# Designing a nanobody against a PAS fold-3 domain protein

The target is a PAS fold-3 domain-containing protein from Zhengella mangrovi.

Target sequence: MAINNAAPRGDLMKIEISPQRVNEQSMHDVGLQGANLLDVLAQFEEFGIWRFDLGVGLAYFSRDACLLQGMRPKTGAMDLLRLASHYHPDDRPYFLECIEDAISRKSGFRYVLRTLVTEEGDQPRVVEVNGRYRLNDRNGSELYGTIRQVRTRVRSVDLNT

Starting nanobody, numbered sequentially along the chain: QVQLVESGGGLVQAGGSLRLSCAASGRTFSSYDMGWFRQAPGKEREFVAAIGRKGALTYYADSVKGRFTISRDNAKNTVYLQMNSLKPEDTAVYYCAALEGYFFTATELSAYDYWGQGTQVTVSS

Structure prediction before any mutation:
Amino acid sequence: MAINNAAPRGDLMKIEISPQRVNEQSMHDVGLQGANLLDVLAQFEEFGIWRFDLGVGLAYFSRDACLLQGMRPKTGAMDLLRLASHYHPDDRPYFLECIEDAISRKSGFRYVLRTLVTEEGDQPRVVEVNGRYRLNDRNGSELYGTIRQVRTRVRSVDLNT
Amino acid sequence: QVQLVESGGGLVQAGGSLRLSCAASGRTFSSYDMGWFRQAPGKEREFVAAIGRKGALTYYADSVKGRFTISRDNAKNTVYLQMNSLKPEDTAVYYCAALEGYFFTATELSAYDYWGQGTQVTVSS
């Protein structure tokens, strides 16, 4: 079996996210009033946001969240099993376990897992997903969060293999 | 090893409701994801709904989404299927099944390790 750089196999971390920080920062503080925050973040890296409506069992993704997982931009709602199929087969059990634990405990989570997207050097794309549990305005349960790419760094002059 | 026994089937008019129960015997019920399948006369057995072993994940066939609800009570070793707005097309023998493997295989008939004997549901026009 080929060894993957920084692959998340067996290294899945389920991090309970602390109570939400009081928001003491504003775009106004740095003179970026009126800017769309997601657009500002996206200028520096692909940075996706997502929401999983637990009542209807469907996930929704921003443009970068779609692209990061190998979906077309503006891909519509996606059920849990179809979403799992975008992850490396060996990582799908960890994906589903993480989601089930988050729902059961009504807690946040973080995972670092391989997708089916292939990067340079035939390496699988690795994504970091952070999520939180909440009740929305209609008293429905949902998970929501962020997704971004994690790039592996190898400490050698022939890097990234 | 687990034994599964379905109950709650019967004859109901279109638009009506039924609640199926599946009682499991065995000390490891909470170790299994659970599914419901159905088989109409002359048809192959098809997936209806599944629920994860912690009760948090659910998944439904498109033909029943919004009408059927799967649930489980691990303290009573029982899985339920609430069937609302029943149609004549829902007429079938309904089977409860237990899956030791992974939830992402829950729609695949061959993935399930244990099966009940089935309960007949008949929906009249």

All structures and binding outcomes here are computer predictions, not laboratory measurements.

## The CDR2 and CDR3 loops

The first design combines Gly52Asp and Ala56Thr in CDR2 with Phe104Leu in CDR3. The starting nanobody, our initial template, has no reliable placement on the target, so these residues have no known partners. The design ranks worse. Its placement is also uncertain, leaving no contacts to explain why.

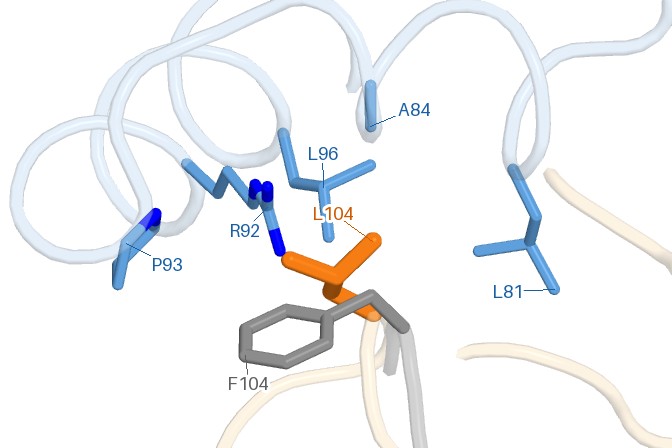
Phe104Leu near target Leu81, Arg92 and Leu96, with the old side chain gray, the new one orange and the target blue. Only one of the repeated predictions is pictured each time, with dashes for its possible hydrogen bonds; the description keeps to bonds found in a majority of the models.

Gly52Met, Leu57Ala and Tyr102Lys alter the same loops, again at residues without established contacts. Computed binding goes down, and the binding mode remains unresolved.

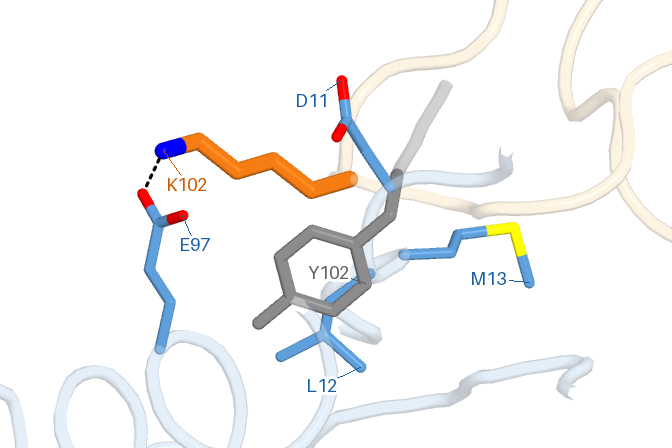
Tyr102Lys near target Asp11, Leu12, Met13 and Glu97, with the old binder laid onto the new pose.

Leu57Glu alone replaces a hydrophobic CDR2 residue, its partners unknown, with an acid. This design is expected to be a weaker binder, though neither model is dependable enough to supply a reason.

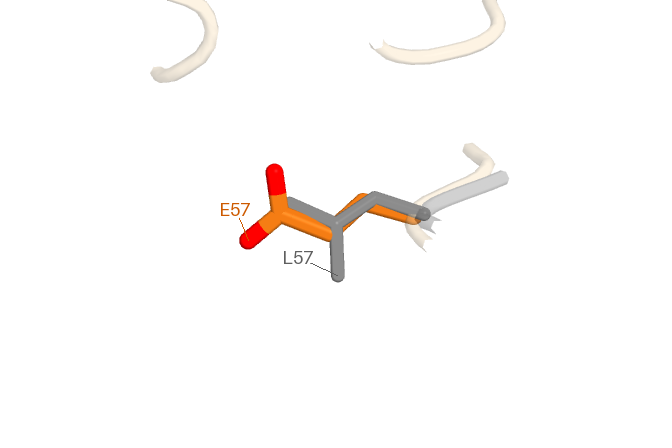
Leu57Glu, with the old binder laid onto the new pose and no target residue close enough to draw.

Phe103Tyr adds a hydroxyl to a CDR3 ring whose contacts are likewise undefined. It ranks worse, and the nanobody still finds no convincing position.

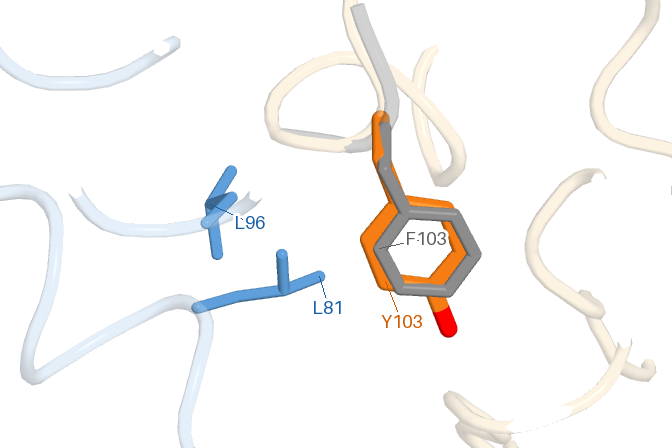
Phe103Tyr beside target Leu81 and Leu96.

Tyr102Gly removes the neighboring side chain, which also has no assignable partner. The design ranks far better and becomes the template. The nanobody now has a well-defined placement, although Gly102 makes no lasting target contact. The tyrosine may have obstructed the approach, or glycine may let CDR3 adopt a shape that fits.

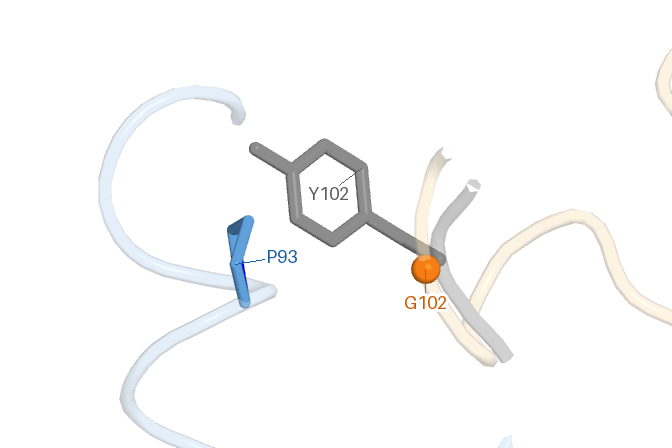
Tyr102Gly beside target Pro93.

## Positions 54, 59 and 104 and their surroundings

Tyr59His changes a CDR2 residue that hydrogen-bonds to target Asp79 and lies against both Asp79 and Leu81. Computed binding is essentially unchanged, and the template stays. Histidine keeps only the Leu81 contact, suggesting that the bond to Asp79 is dispensable.

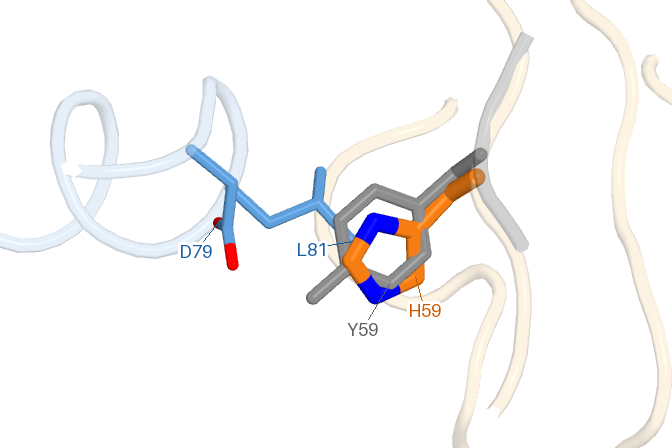
Tyr59His beside target Asp79 and Leu81.

The next design joins Lys54Leu, Tyr59Phe and Phe104Asp. Lys54 forms a salt bridge with target Asp101 and meets Glu100 through close contact and a backbone hydrogen bond. Tyr59 sits as before, and Phe104 touches target Ala84, Ser85, Arg92 and Leu96. Together the edits are predicted to stabilize the complex, and all are carried forward.

Leu54 keeps the backbone bond and rests against target Glu100, Asp101 and Ser104. Phe59 covers target Asp79 and Leu81 without a hydrogen bond. Asp104 lies against target Arg92 and Pro93, while the nanobody's Phe103 gains contact with target Leu96. An acid may suit the neighborhood of Arg92, and a smaller residue may make room for Phe103, but no single edit can take the credit.

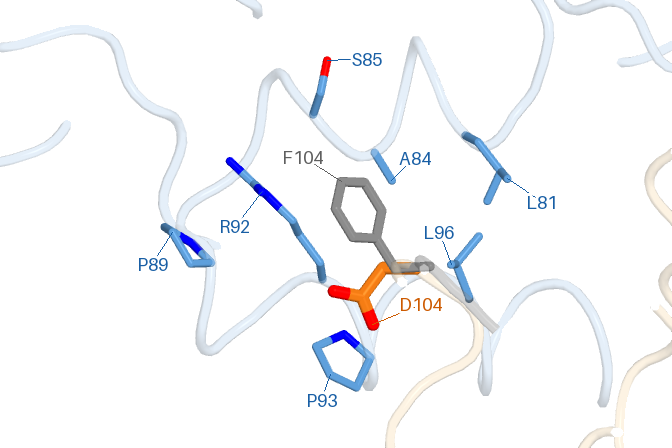
Phe104Asp among target Leu81, Ala84, Ser85, Arg92, Pro93 and Leu96.

Asp33Ile in CDR1 comes with Glu108Ile and Leu109Pro in CDR3. Asp33 sits near the like-charged target Glu100, whereas the other two have no persistent partners. Computed binding goes up, making this the template. None of the new residues holds a target contact, but the nanobody's Arg53 gains a salt bridge with target Glu97, and its Leu57 leaves target Leu96. Relief of charge repulsion is a plausible reason, although the CDR3 edits could also help by shaping the loop.

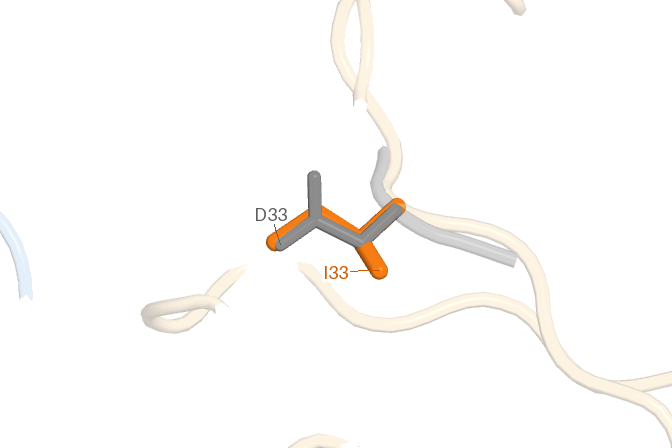
Asp33Ile, with no target residue close enough to draw.

Leu54Lys and Phe59Tyr restore two original residues, alongside Asp104Tyr. In the template, these positions touch target Glu100, Asp101 and Ser104; Asp79 and Leu81; and Arg92 and Pro93, respectively. The design is expected to be a much weaker binder. The salt bridge to target Asp101 and hydrogen bond to Asp79 return, and Tyr104 also reaches target Leu96, but Arg53 loses its bridge to Glu97. Added polar bonds need not help, perhaps because they must repay the cost of shedding water.

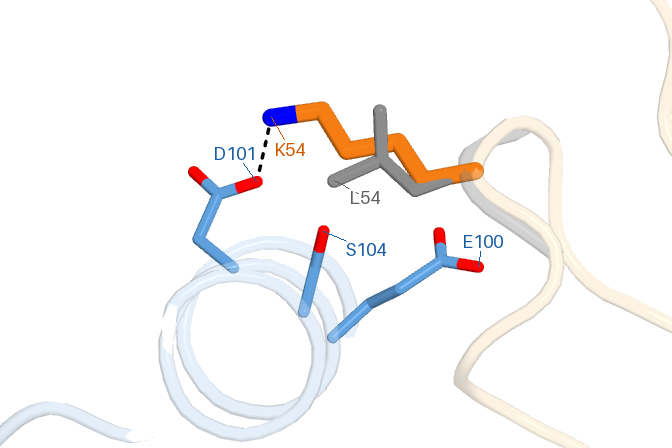
Leu54Lys beside target Glu100, Asp101 and Ser104.

## The loops along the helix bearing Glu100

Gly52Ala, Gly102Asp and Asp104Arg enlarge three side chains. The glycines only graze target Glu100 and Pro93, respectively, and Asp104 lies against target Arg92 and Pro93. The design ranks far worse. The nanobody binds in a different arrangement, with Ala52 against target Glu100, Asp102 near the like-charged Asp101, and Arg104 bridging to Asp101 but close to the positive Arg105. Added bulk or mismatched charge may disfavor the earlier fit.

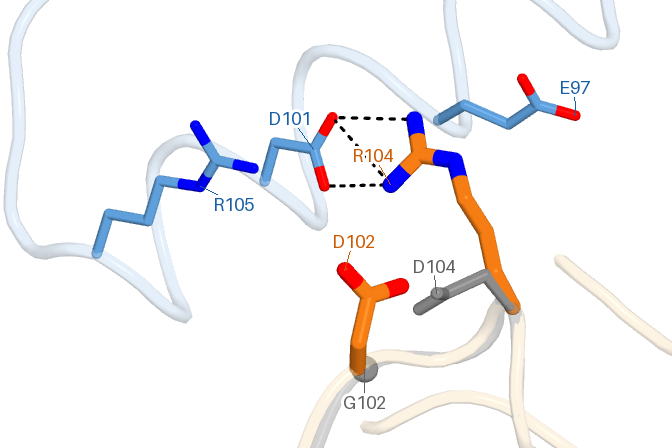
Asp104Arg and Gly102Asp near target Glu97, Asp101 and Arg105, with the old binder laid onto the new pose.

Another design combines Arg53Lys, Gly55Asn and Phe103Ile. Arg53 bridges to target Glu97, both Arg53 and Gly55 form backbone hydrogen bonds with Glu100, and Phe103 spans target Leu81 and Leu96. Computed binding falls sharply. Lys53 preserves both of arginine's interactions, but Asn55 loses its backbone bond and Ile103 touches only Leu96. Phe59 also leaves target Asp79, while Ala56 gains contact with Glu100. The losses at positions 55 and 103 are the likelier causes, though neither is isolated.

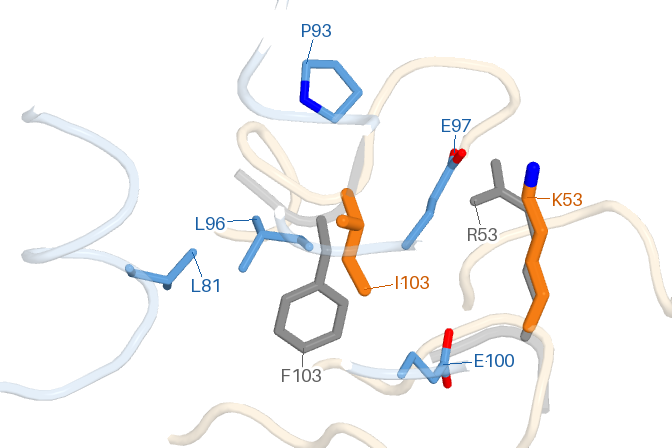
Phe103Ile and Arg53Lys among target Leu81, Pro93, Leu96, Glu97 and Glu100.

Thr105Leu changes a CDR3 residue that has no regular target partner. It ranks about level with the template and is not kept. Leucine finds no partner either, so its extra hydrophobic surface probably goes unused.

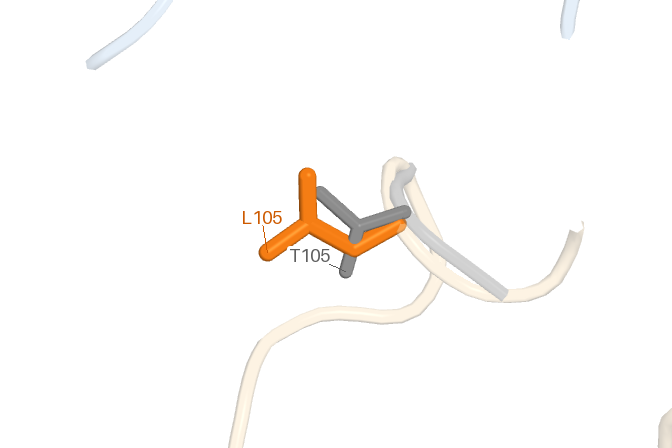
Thr105Leu, with no target residue close enough to draw.

Arg53His edits only the residue that pairs with target Glu97 and forms a backbone bond with Glu100. The edit is predicted to destabilize the complex. The backbone bond survives and Ala56 gains contact with Glu100, but the salt bridge disappears. Shorter and mostly uncharged, histidine seems a poor substitute opposite Glu97.

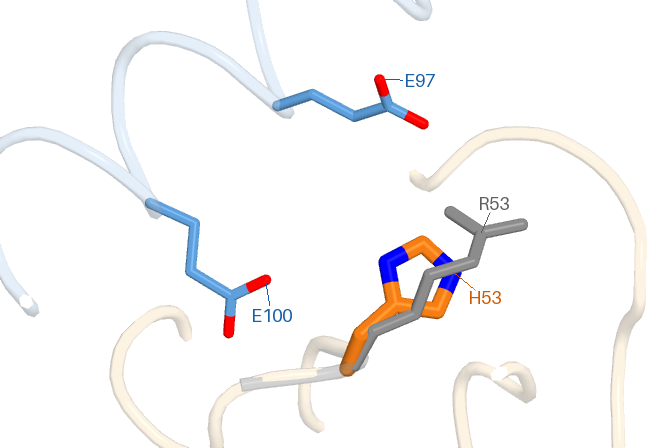
Arg53His beside target Glu97 and Glu100.

Gly55Asn appears again, now with Phe59Gly and Phe103Tyr. Gly55 has its backbone bond to target Glu100, while Phe59 touches target Asp79, Phe103 touches Leu96, and both rings meet Leu81. This design ranks far worse. The nanobody shifts to another binding mode, in which Asn55 brushes target Leu81, Tyr103 brushes Glu100 and Gly59 holds nothing. Disturbing both aromatic contacts and the CDR2 turn probably removes too much support.

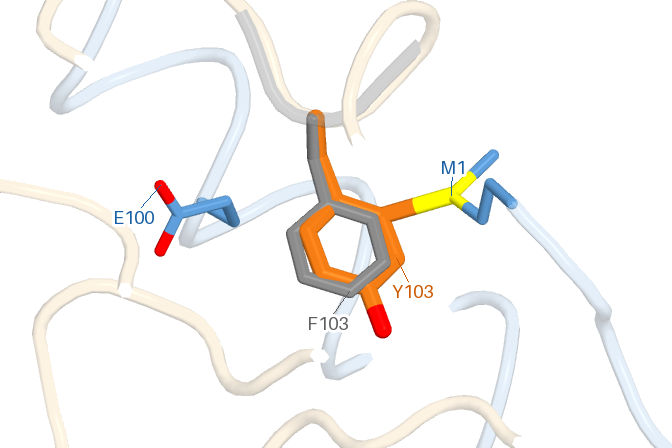
Phe103Tyr near target Met1 and Glu100, with the old binder laid onto the new pose.

## The CDR3 flank and the CDR2 turn

Ser110Gly trims a CDR3 residue with no sustained target contact. Computed binding holds steady, and the template is retained. Glycine also stays clear of the target, consistent with a position outside the interface.

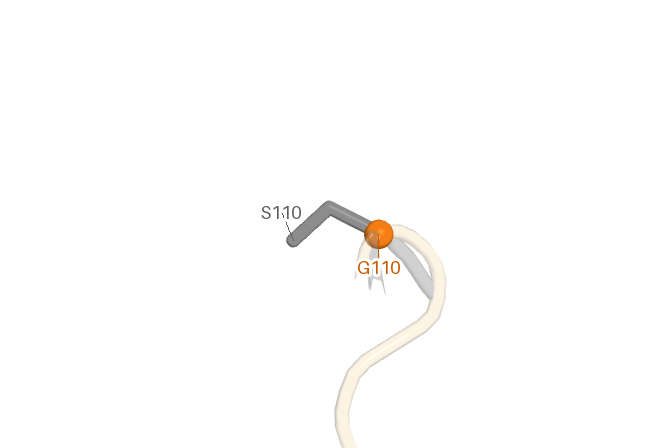
Ser110Gly, with no target residue close enough to draw.

Ala56Leu, Leu57Glu and Phe59Lys all fall in CDR2. Ala56 nestles against target Ile103 and Ser104, Leu57 lies against target Leu80 and Glu100, and both form backbone bonds with Glu100. Phe59 covers target Asp79 and Leu81. A much weaker binder is predicted, and the model no longer places it reliably. Judging from the template, Leu56 may be too large, Glu57 may repel Glu100, and Lys59 may cover Leu81 poorly.

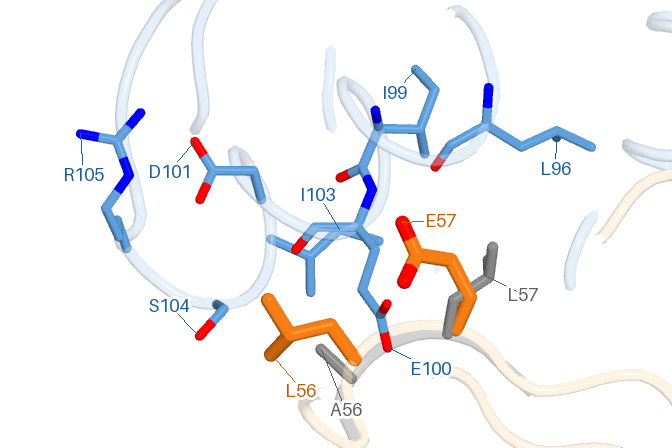
Leu57Glu and Ala56Leu near target Leu96, Glu100, Ile103 and Ser104, with the variant laid onto the earlier design's pose.

Asp104Pro replaces the CDR3 acid that rests against target Arg92 and Pro93. It is predicted to destabilize the complex greatly. Proline touches target Arg92 and Leu96, and Ala56 gains contact with Glu100, but Phe103 loses target Leu81 and Phe59 loses Asp79. The rigid backbone may misalign neighboring Phe103, and losing the negative charge near Arg92 may add to the cost.

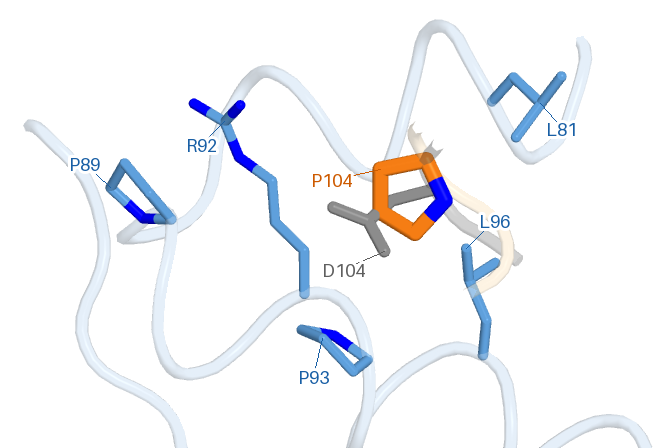
Asp104Pro among target Leu81, Pro89, Arg92, Pro93 and Leu96.

Gly52Ser and Leu54Phe in CDR2 are combined with Thr107Phe in CDR3. Gly52 skims target Glu100, Leu54 contacts Glu100, Asp101 and Ser104, and Thr107 just reaches target Leu81. Computed binding drops steeply. Ser52 gains a hydrogen bond to Glu100, but Phe54 retains only its Glu100 interactions, and Phe107 still scarcely meets Leu81. Arg53 loses its salt bridge, Ala56 trades contact with target Ser104 for Glu100, and Leu57 gains target Leu96 while losing its backbone bond. The larger residues may push CDR2 out of register.

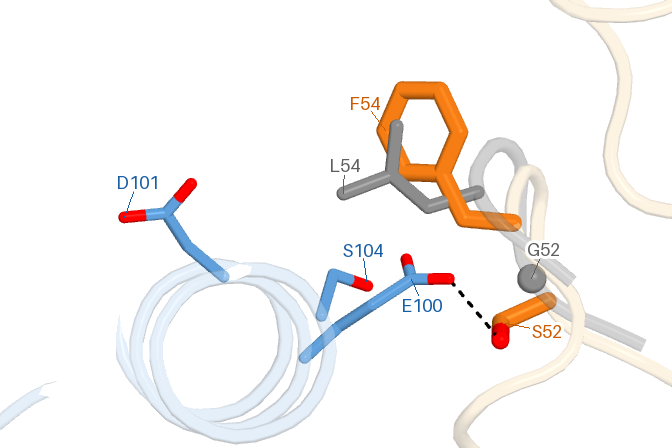
Leu54Phe and Gly52Ser beside target Glu100, Asp101 and Ser104.

## The complete interface

The best design carries Asp33Ile, Lys54Leu, Tyr59Phe, Tyr102Gly, Phe104Asp, Glu108Ile and Leu109Pro. It ranks far better than the starting nanobody, and its interface is predicted with confidence.

Final sequence: QVQLVESGGGLVQAGGSLRLSCAASGRTFSSYIMGWFRQAPGKEREFVAAIGRLGALTFYADSVKGRFTISRDNAKNTVYLQMNSLKPEDTAVYYCAALEGGFDTATIPSAYDYWGQGTQVTVSS

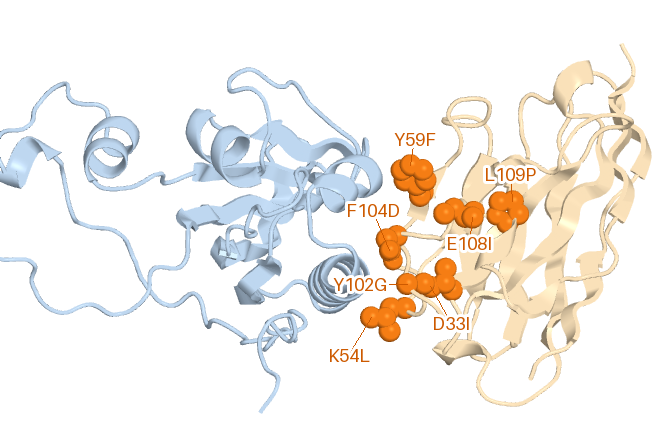
The final complex, with the target pale blue, the binder pale orange and side chains that differ from the start as orange spheres.

The predictions favor a compact CDR2 turn wrapped around target Glu100, with backbone hydrogen bonds at nanobody positions 53 through 57. Arg53 supplies a long, positive side chain for target Glu97. Leu54 covers target Asp101 and Ser104, the small Ala56 fits against target Ile103 and Ser104, and the hydrophobic Leu57 meets target Leu80. Glycines at 52 and 55 appear preferable, although their replacements come only in combination with other edits.

Beside the turn, the models favor rings at nanobody positions 59 and 103 against target Leu81, with Phe103 also reaching Leu96. In CDR3, they favor glycine at 102, the clearest single gain, and aspartate at 104 beside target Arg92 and Pro93. The edits at 105 and 110 make little difference.

The predictions argue against tyrosine at 102, proline at 104 and histidine at 53. Less directly, they discourage extra bulk in the CDR2 turn and acidic side chains near target Glu100 and Asp101. A new hydrogen bond or salt bridge is not expected to help if it comes at the expense of the surrounding fit.